# Side-chain substitutions in a nanobody designed against eL33

The target is large ribosomal subunit protein eL33.

Target sequence: MKGKILSYRRGRRKQNVNQMLIEVENVTSKEDAEKLVGKKLVWETPGGREIKGELIAVHGGKGVLRAKFERNLPGQSITTFVEIEG

Starting nanobody, numbered sequentially rather than by antibody convention: QVQLVESGGGSVQPGGSLRLSCVVSGYTQSFYFVGWFRQVPGKGLEWVSGIDIDDGETYYADSVKGRFTISQDNAKNTVYLQMNSLKPEDTAMYYCAALLYDEELQRWEYYWGKGTQVTVSS

In silico complex, binder last:
């Protein structure tokens, strides 16, 4: 399944984190989003390399999740898609 | 109806500065994220900078870090991009975009301005 990278996500403490907000296809409720917490995802760089991540929490009530990646994604990832397992 | 209007583009010599403005109107809910993108004819769209309206966090592409500064004036519903030490490679059409929840589509969407041209040449 696919998700769209919406934006960077930072906490109120302004700590640097490798988190992004992901809007997942066909997921519009908090209940359905909760089922996806723990799933792995991959963003492919323009050069064909993969950056791996995990859906770690639900964000809001409209099918958006926070993803934590193994390293910071470049800004060019915003508006692009990730592949989500399963 | 959401409208984004960019201004402040123009021609400048290498090393010069410009300040772009993006005025957002027709919106009744809080913005979550506003960004600047740029496009050179015949090439893809490149993300330049972004700001989280809620907490003020700023983000920059590596190609502009240290030269560009994004900021906001929430009283005027305006986001600025201060561009210093401009290079010919910065020549592009610059667009602002706001990430908003679209109630009709039931999803988050970027809404785009029409763009303002920046030209850096001797």

All structures and binding effects here are computed rather than measured, and they may be mistaken.

## Round 1: Y59F+Y101E+Y110E

Predicted affinity following Y59F+Y101E+Y110E turns out lower than for the starting design, which remains the parent sequence. Beforehand, binder Tyr59 in CDR2 rests on target Tyr8 and Arg10. In CDR3, Tyr101 lies against target Lys62, while Tyr110 hydrogen-bonds to the backbone of target Leu6 and covers target Ile78 and Thr79. The variant cannot be placed reliably, so its contacts are unknown, and no single substitution can be blamed.

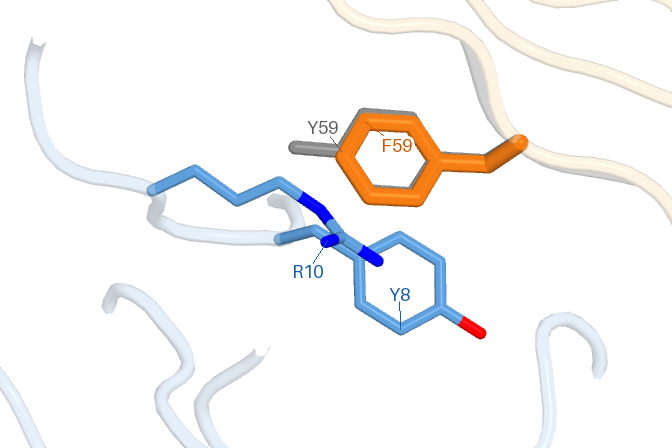
Y59F laid onto the parent's pose near target Tyr8 and Arg10, with the old side chain gray, the new one orange and target residues blue. These views use one predicted model apiece and draw its polar contacts as dashes; some don't hold up in repeat predictions, and the text doesn't count them.

## Round 2: Y59P+L99K+Y110F

The binder is changed by Y59P+L99K+Y110F, and the predicted result is impaired binding. No dependable complex emerges. Proline removes the ring that meets target Tyr8 and Arg10, lysine puts a charge where CDR3's Leu99 meets target Leu6, and phenylalanine lacks the hydroxyl that Tyr110 offers the target backbone. Any of these could contribute, and none is kept.

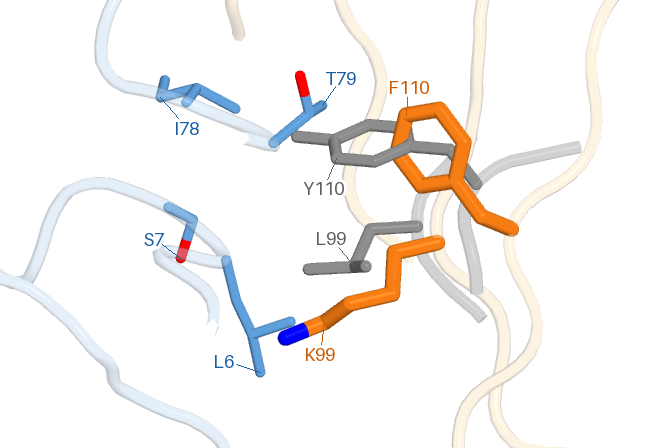
Y110F and L99K laid onto the parent's pose, with target Leu6, Ser7, Ile78 and Thr79.

## Round 3: D52Y

The D52Y variant's modelled binding outperforms the parent sequence. Asp52 in CDR2 has no steady partner, whereas Tyr52 hydrogen-bonds to target Ser7 and the backbone of target Tyr8, and leans on target Arg9. The larger side chain probably spans a gap that aspartate cannot.

Nearby, binder Thr58 gains a backbone hydrogen bond with target Arg10 and binder Tyr59 reaches target Arg9, while binder Glu57 loses its contact with target Arg10. D52Y is carried forward.

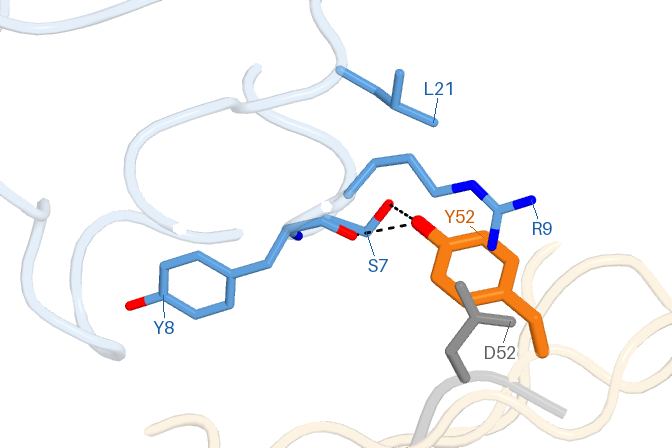
D52Y with target Ser7, Tyr8, Arg9 and Leu21.

## Round 4: L99G

If L99G is made, the binder is expected to bind far worse. Leu99 sits against Leu6 on a target strand, pairing hydrophobic side chains. Glycine offers nothing to pack there and may also loosen CDR3, which could explain why the variant finds no convincing position on the target. Leu99 stays.

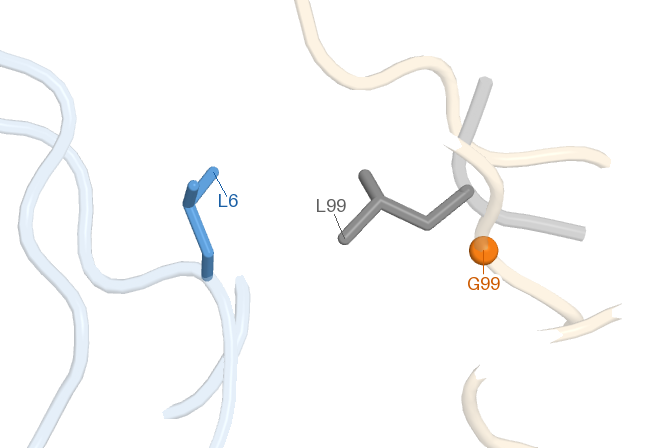
L99G beside target Leu6.

## Round 5: Y52E

After Y52E, the binder is predicted to hold the target far more loosely than the parent sequence does. Glutamate might seem a natural partner for target Arg9, but it lacks tyrosine's ring and the hydroxyl that can donate a hydrogen bond near target Ser7 and Tyr8. Its own contacts are unresolved. Opposite charge alone appears insufficient, and Tyr52 is retained.

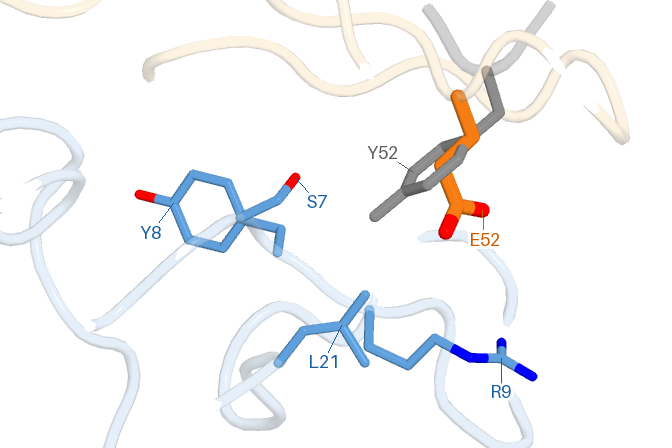
Y52E with target Ser7, Tyr8, Arg9 and Leu21.

## Round 6: Y32F+Y52K+Y59F

Binding after Y32F+Y52K+Y59F is reduced, according to the prediction. Tyr32 in CDR1 has no lasting contact in the parent. Y52K replaces a hydrogen-bonding ring with a positive charge beside target Arg9, and Y59F removes the hydroxyl that now bonds to the backbone of target Arg10. Both are plausible costs, but the variant has no reliable pose and the effects cannot be separated. The parent sequence stands.

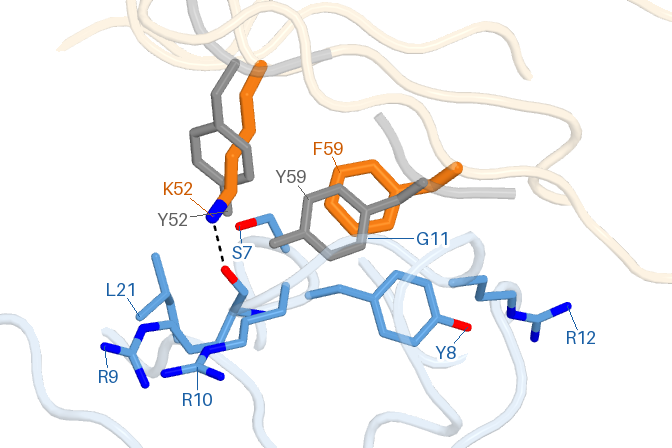
Y59F and Y52K with the target stretch from Ser7 to Arg12 and target Leu21.

## Round 7: F33R

Computed affinity following F33R turns out far lower. Phe33 in CDR1 lies against target Ser7, and with arginine the binder has no well-defined placement. A long, charged side chain is probably costly to bury against this uncharged part of the strand. The substitution is dropped.

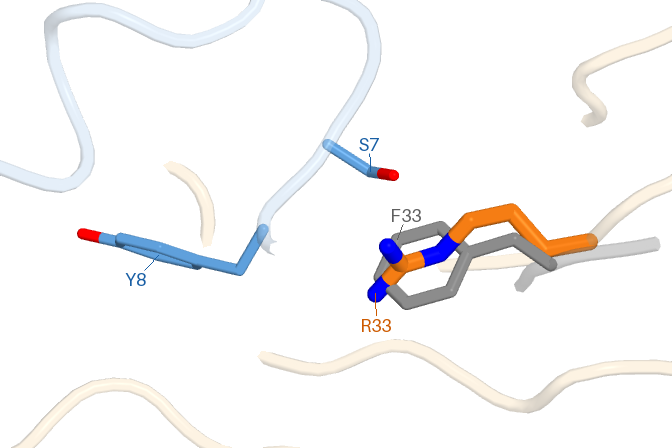
F33R near target Ser7 and Tyr8.

## Round 8: Y32F+E109Y+Y110G

The binder is changed by Y32F+E109Y+Y110G, and severe impairment of binding is predicted. Binder Tyr32 has no steady contact to lose, but E109Y removes a CDR3 salt bridge with target Lys4. Y110G strips away the side chain that engages target Leu6, Ile78 and Thr79. The new contacts are uncertain, as is each substitution's share of the loss, and all are discarded.

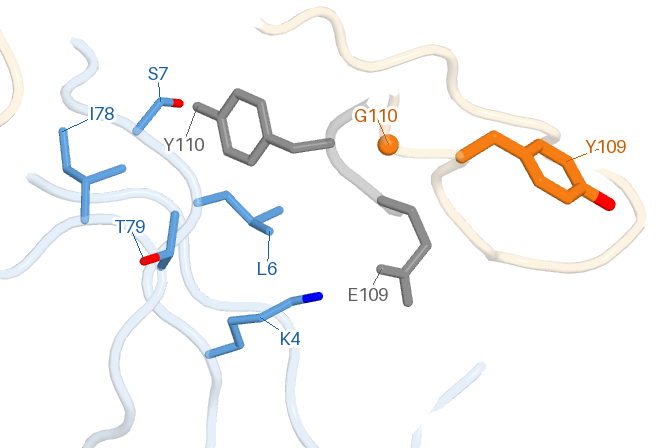
Y110G and E109Y laid onto the parent's pose, with target Lys4, Leu6, Ser7, Ile78 and Thr79.

## Round 9: Y110W

The Y110W variant's predicted binding falls far short of the parent sequence, and no trustworthy pose results. Tryptophan is also aromatic and can donate a hydrogen bond, but it is bulkier and its donor points elsewhere. Tyr110 is kept, its shape apparently suited to reaching the backbone of target Leu6 while lying on target Ile78 and Thr79.

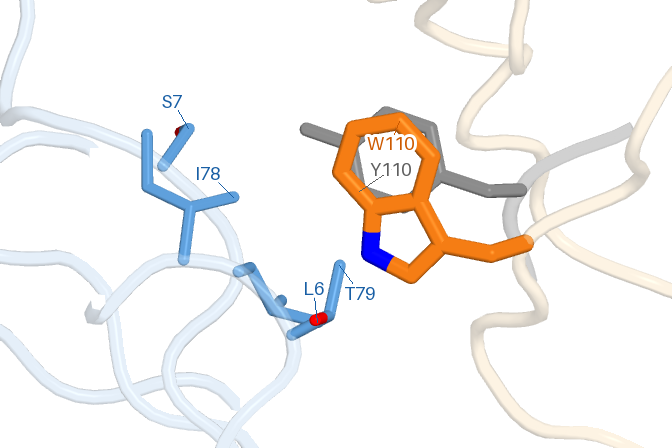
Y110W with target Leu6, Ser7, Ile78 and Thr79.

## Round 10: T58S

With T58S, the binder is expected to bind worse. Thr58 in CDR2 bonds to target Arg10 through its backbone, which serine shares, yet the variant cannot be positioned with confidence. The contacts do not explain this, although threonine's branched side chain may help hold the chain extended. Thr58 remains.

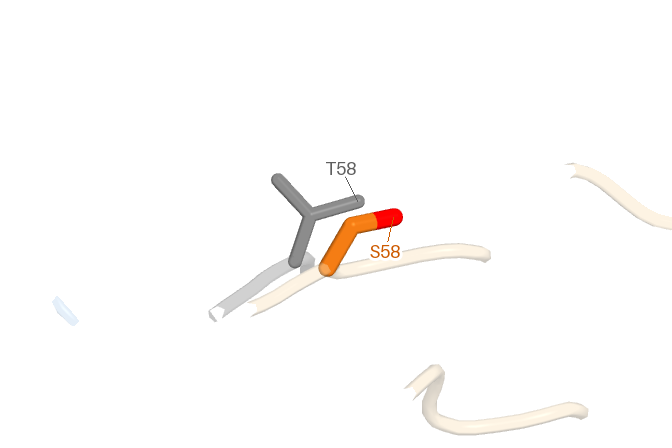
T58S, with no target residue close enough to be drawn.

## Round 11: Y52D+E104R+Q106G

After Y52D+E104R+Q106G, the binder's modelled grip is far looser than that of the parent sequence. Returning to Asp52 gives up the tyrosine that engages target Ser7, Tyr8 and Arg9. In the parent's CDR3, Glu104 has no steady partner and Gln106 only grazes target Thr28. Round 3 makes the reversion a likely contributor, though the others could alter the loop. The variant's pose is unresolved, and it is set aside.

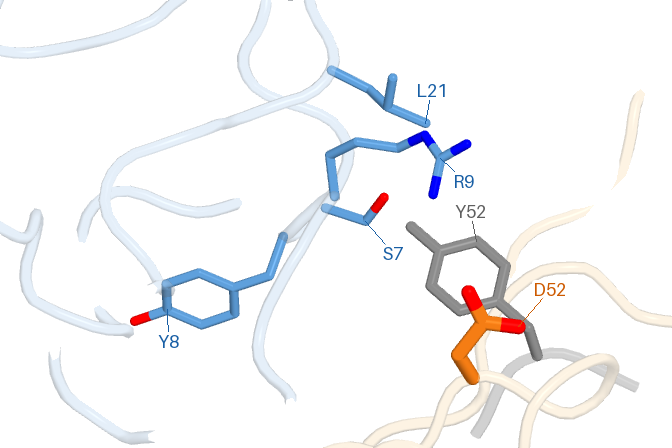
Y52D with target Ser7, Tyr8, Arg9 and Leu21.

## Round 12: Y59R

Binding after Y59R is sharply reduced in the prediction. Binder Tyr59 lies across target Tyr8, Arg9 and Arg10 and hydrogen-bonds to the backbone of the last. Arginine yields no dependable arrangement, plausibly because it brings positive charge to an already positive target loop. The parent sequence is unchanged.

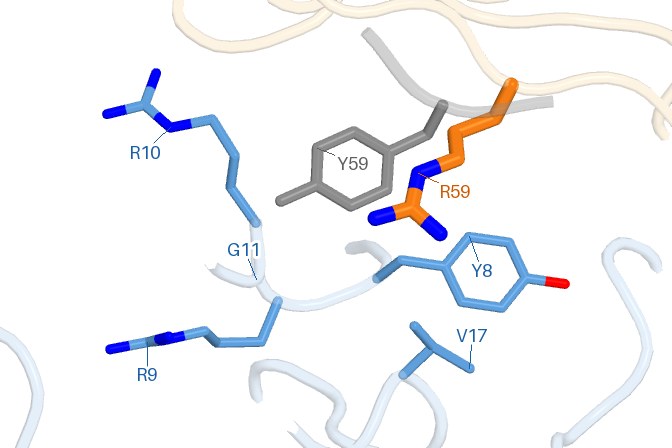
Y59R with target Tyr8, Arg9, Arg10, Gly11 and Val17.

## Round 13: W108F

Predicted affinity following W108F turns out higher. Trp108 in CDR3 rests on target Leu6 and Glu23, with backbone hydrogen bonds to target Lys4 and Glu23. Phe108 loses the Lys4 bond, keeps the rest, and also reaches target Lys62 and Val64. The smaller ring seems to settle more fully against the nonpolar parts of this patch. W108F joins the parent sequence.

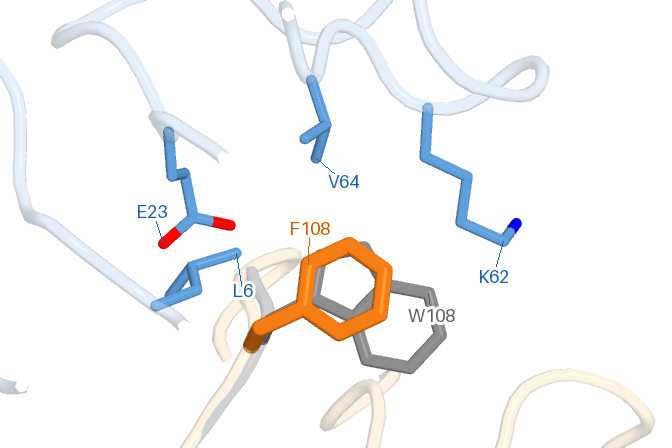
W108F with target Leu6, Glu23, Lys62 and Val64.

## Round 14: F33L

The binder is changed by F33L, and what follows is a predicted enhancement of binding. Phe33 presses against target Ser7, whereas Leu33 only brushes it, so the contacts do not account for the gain. A smaller residue may relieve crowding without introducing the charge that arginine brings. F33L is carried forward.

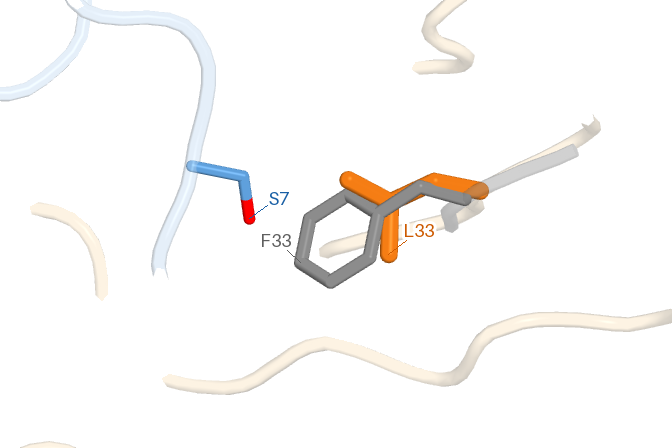
F33L beside target Ser7.

## Round 15: Y32Q+Y59N+Q106K

The Y32Q+Y59N+Q106K variant's computed binding surpasses that of the parent sequence. Gln32 lightly touches target Leu21 and His59, where Tyr32 has no steady contact, and Lys106 grazes target Thr28 much as glutamine does. Asn59 stays against target Tyr8 but gives up tyrosine's contacts with target Arg9 and Arg10. Binder Thr58 also loses its bond to target Arg10.

Elsewhere, binder Glu57 now meets target Arg9. In the framework, Glu46 reaches target Gly75, and Trp47 forms a backbone-to-backbone hydrogen bond with that same helix residue. This suggests a small reseating of the binder, though no single substitution can be credited. All three are kept.

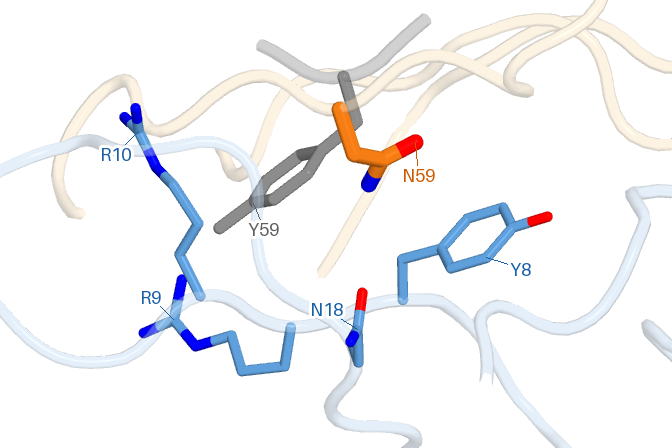
Y59N with target Tyr8, Arg9, Arg10 and Asn18.

## Round 16: F108W

If F108W is made, the binder is predicted to bind worse. Tryptophan preserves the packing with target Leu6 and Glu23 and the backbone bond to the latter, but loses target Lys62 and Val64. This mirrors round 13 in a new background and supports the idea that fit matters more here than ring size. Phe108 stays.

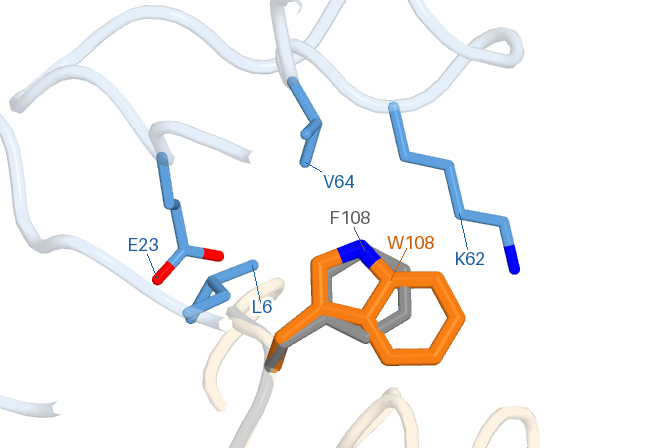
F108W with target Leu6, Glu23, Lys62 and Val64.

## Round 17: E109Q

After E109Q, the binder is expected to hold on about as tightly as the parent sequence does. Glu109, initially salt-bridged to target Lys4, now scarcely reaches it, and Gln109 has no steady contact. Binder Tyr52 gains packing with target Leu21, and binder Lys106 with target Thr28, without net benefit. The charge seems dispensable in this background, but the substitution is not adopted.

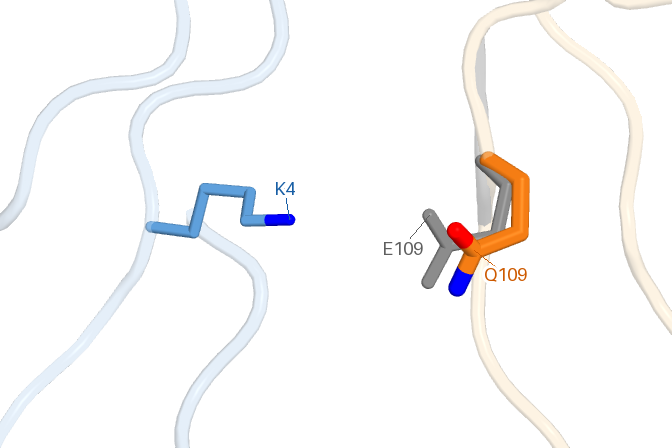
E109Q near target Lys4.

## Round 18: R107L

Binding after R107L is greatly reduced, as modelled. Arg107 in CDR3 lies along target Glu23 and forms a salt bridge with it. Leucine is shorter and uncharged, and the variant has no reliable placement. The charge pair probably helps anchor this part of the loop, and Arg107 is retained.

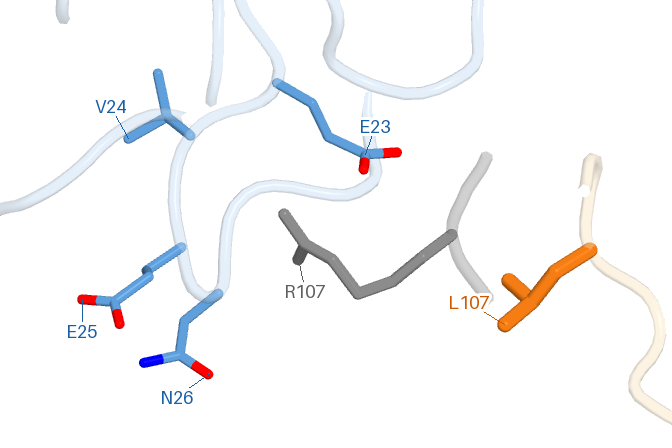
R107L laid onto the parent's pose, with target Glu23, Val24, Glu25 and Asn26.

## The final design and what the target wants

The best design is the one from round 15, carrying Y32Q+F33L+D52Y+Y59N+Q106K+W108F. It is predicted to bind far better than the starting nanobody, and its interface is modelled with confidence.

Final sequence: QVQLVESGGGSVQPGGSLRLSCVVSGYTQSFQLVGWFRQVPGKGLEWVSGIYIDDGETNYADSVKGRFTISQDNAKNTVYLQMNSLKPEDTAMYYCAALLYDEELKRFEYYWGKGTQVTVSS

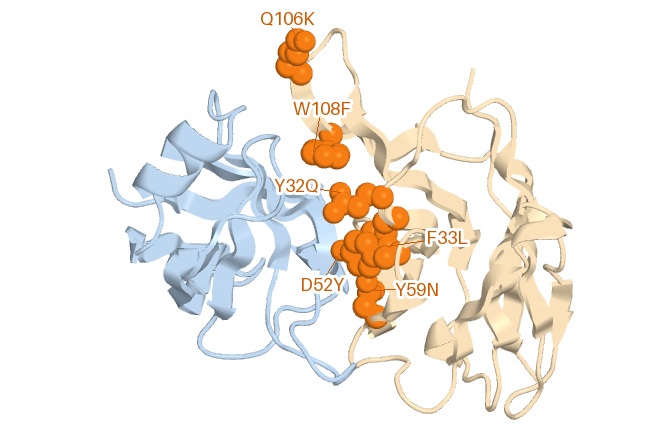
The whole final complex, with the target pale blue, the binder pale orange and side chains that differ from the start as orange spheres.

In CDR3, the predictions favor closely fitted hydrophobic side chains around target Leu6. These are leucine at binder position 99, phenylalanine rather than tryptophan at 108, and tyrosine at 110, which bonds to the target backbone while covering target Ile78 and Thr79. They also favor a positive arginine at 107 opposite target Glu23, whereas position 109 accepts glutamate or glutamine.

Along target Ser7 to Arg10, they favor a hydrogen-bonding tyrosine at binder position 52 and a modest nonpolar residue, leucine, at 33. Asparagine at 59 is supported only in combination with Gln32 and Lys106. In the final model, binder Asp55 and Glu57 form salt bridges with target Arg9, while framework Phe37, Glu46 and Trp47 meet the target's Gly75 to Thr79 region, although no round tests these positions.

The predictions argue against arginine at binder positions 33 and 59, acidic residues at 52, serine at 58, glycine at 99, leucine at 107, and the extra bulk of tryptophan at 108 or 110.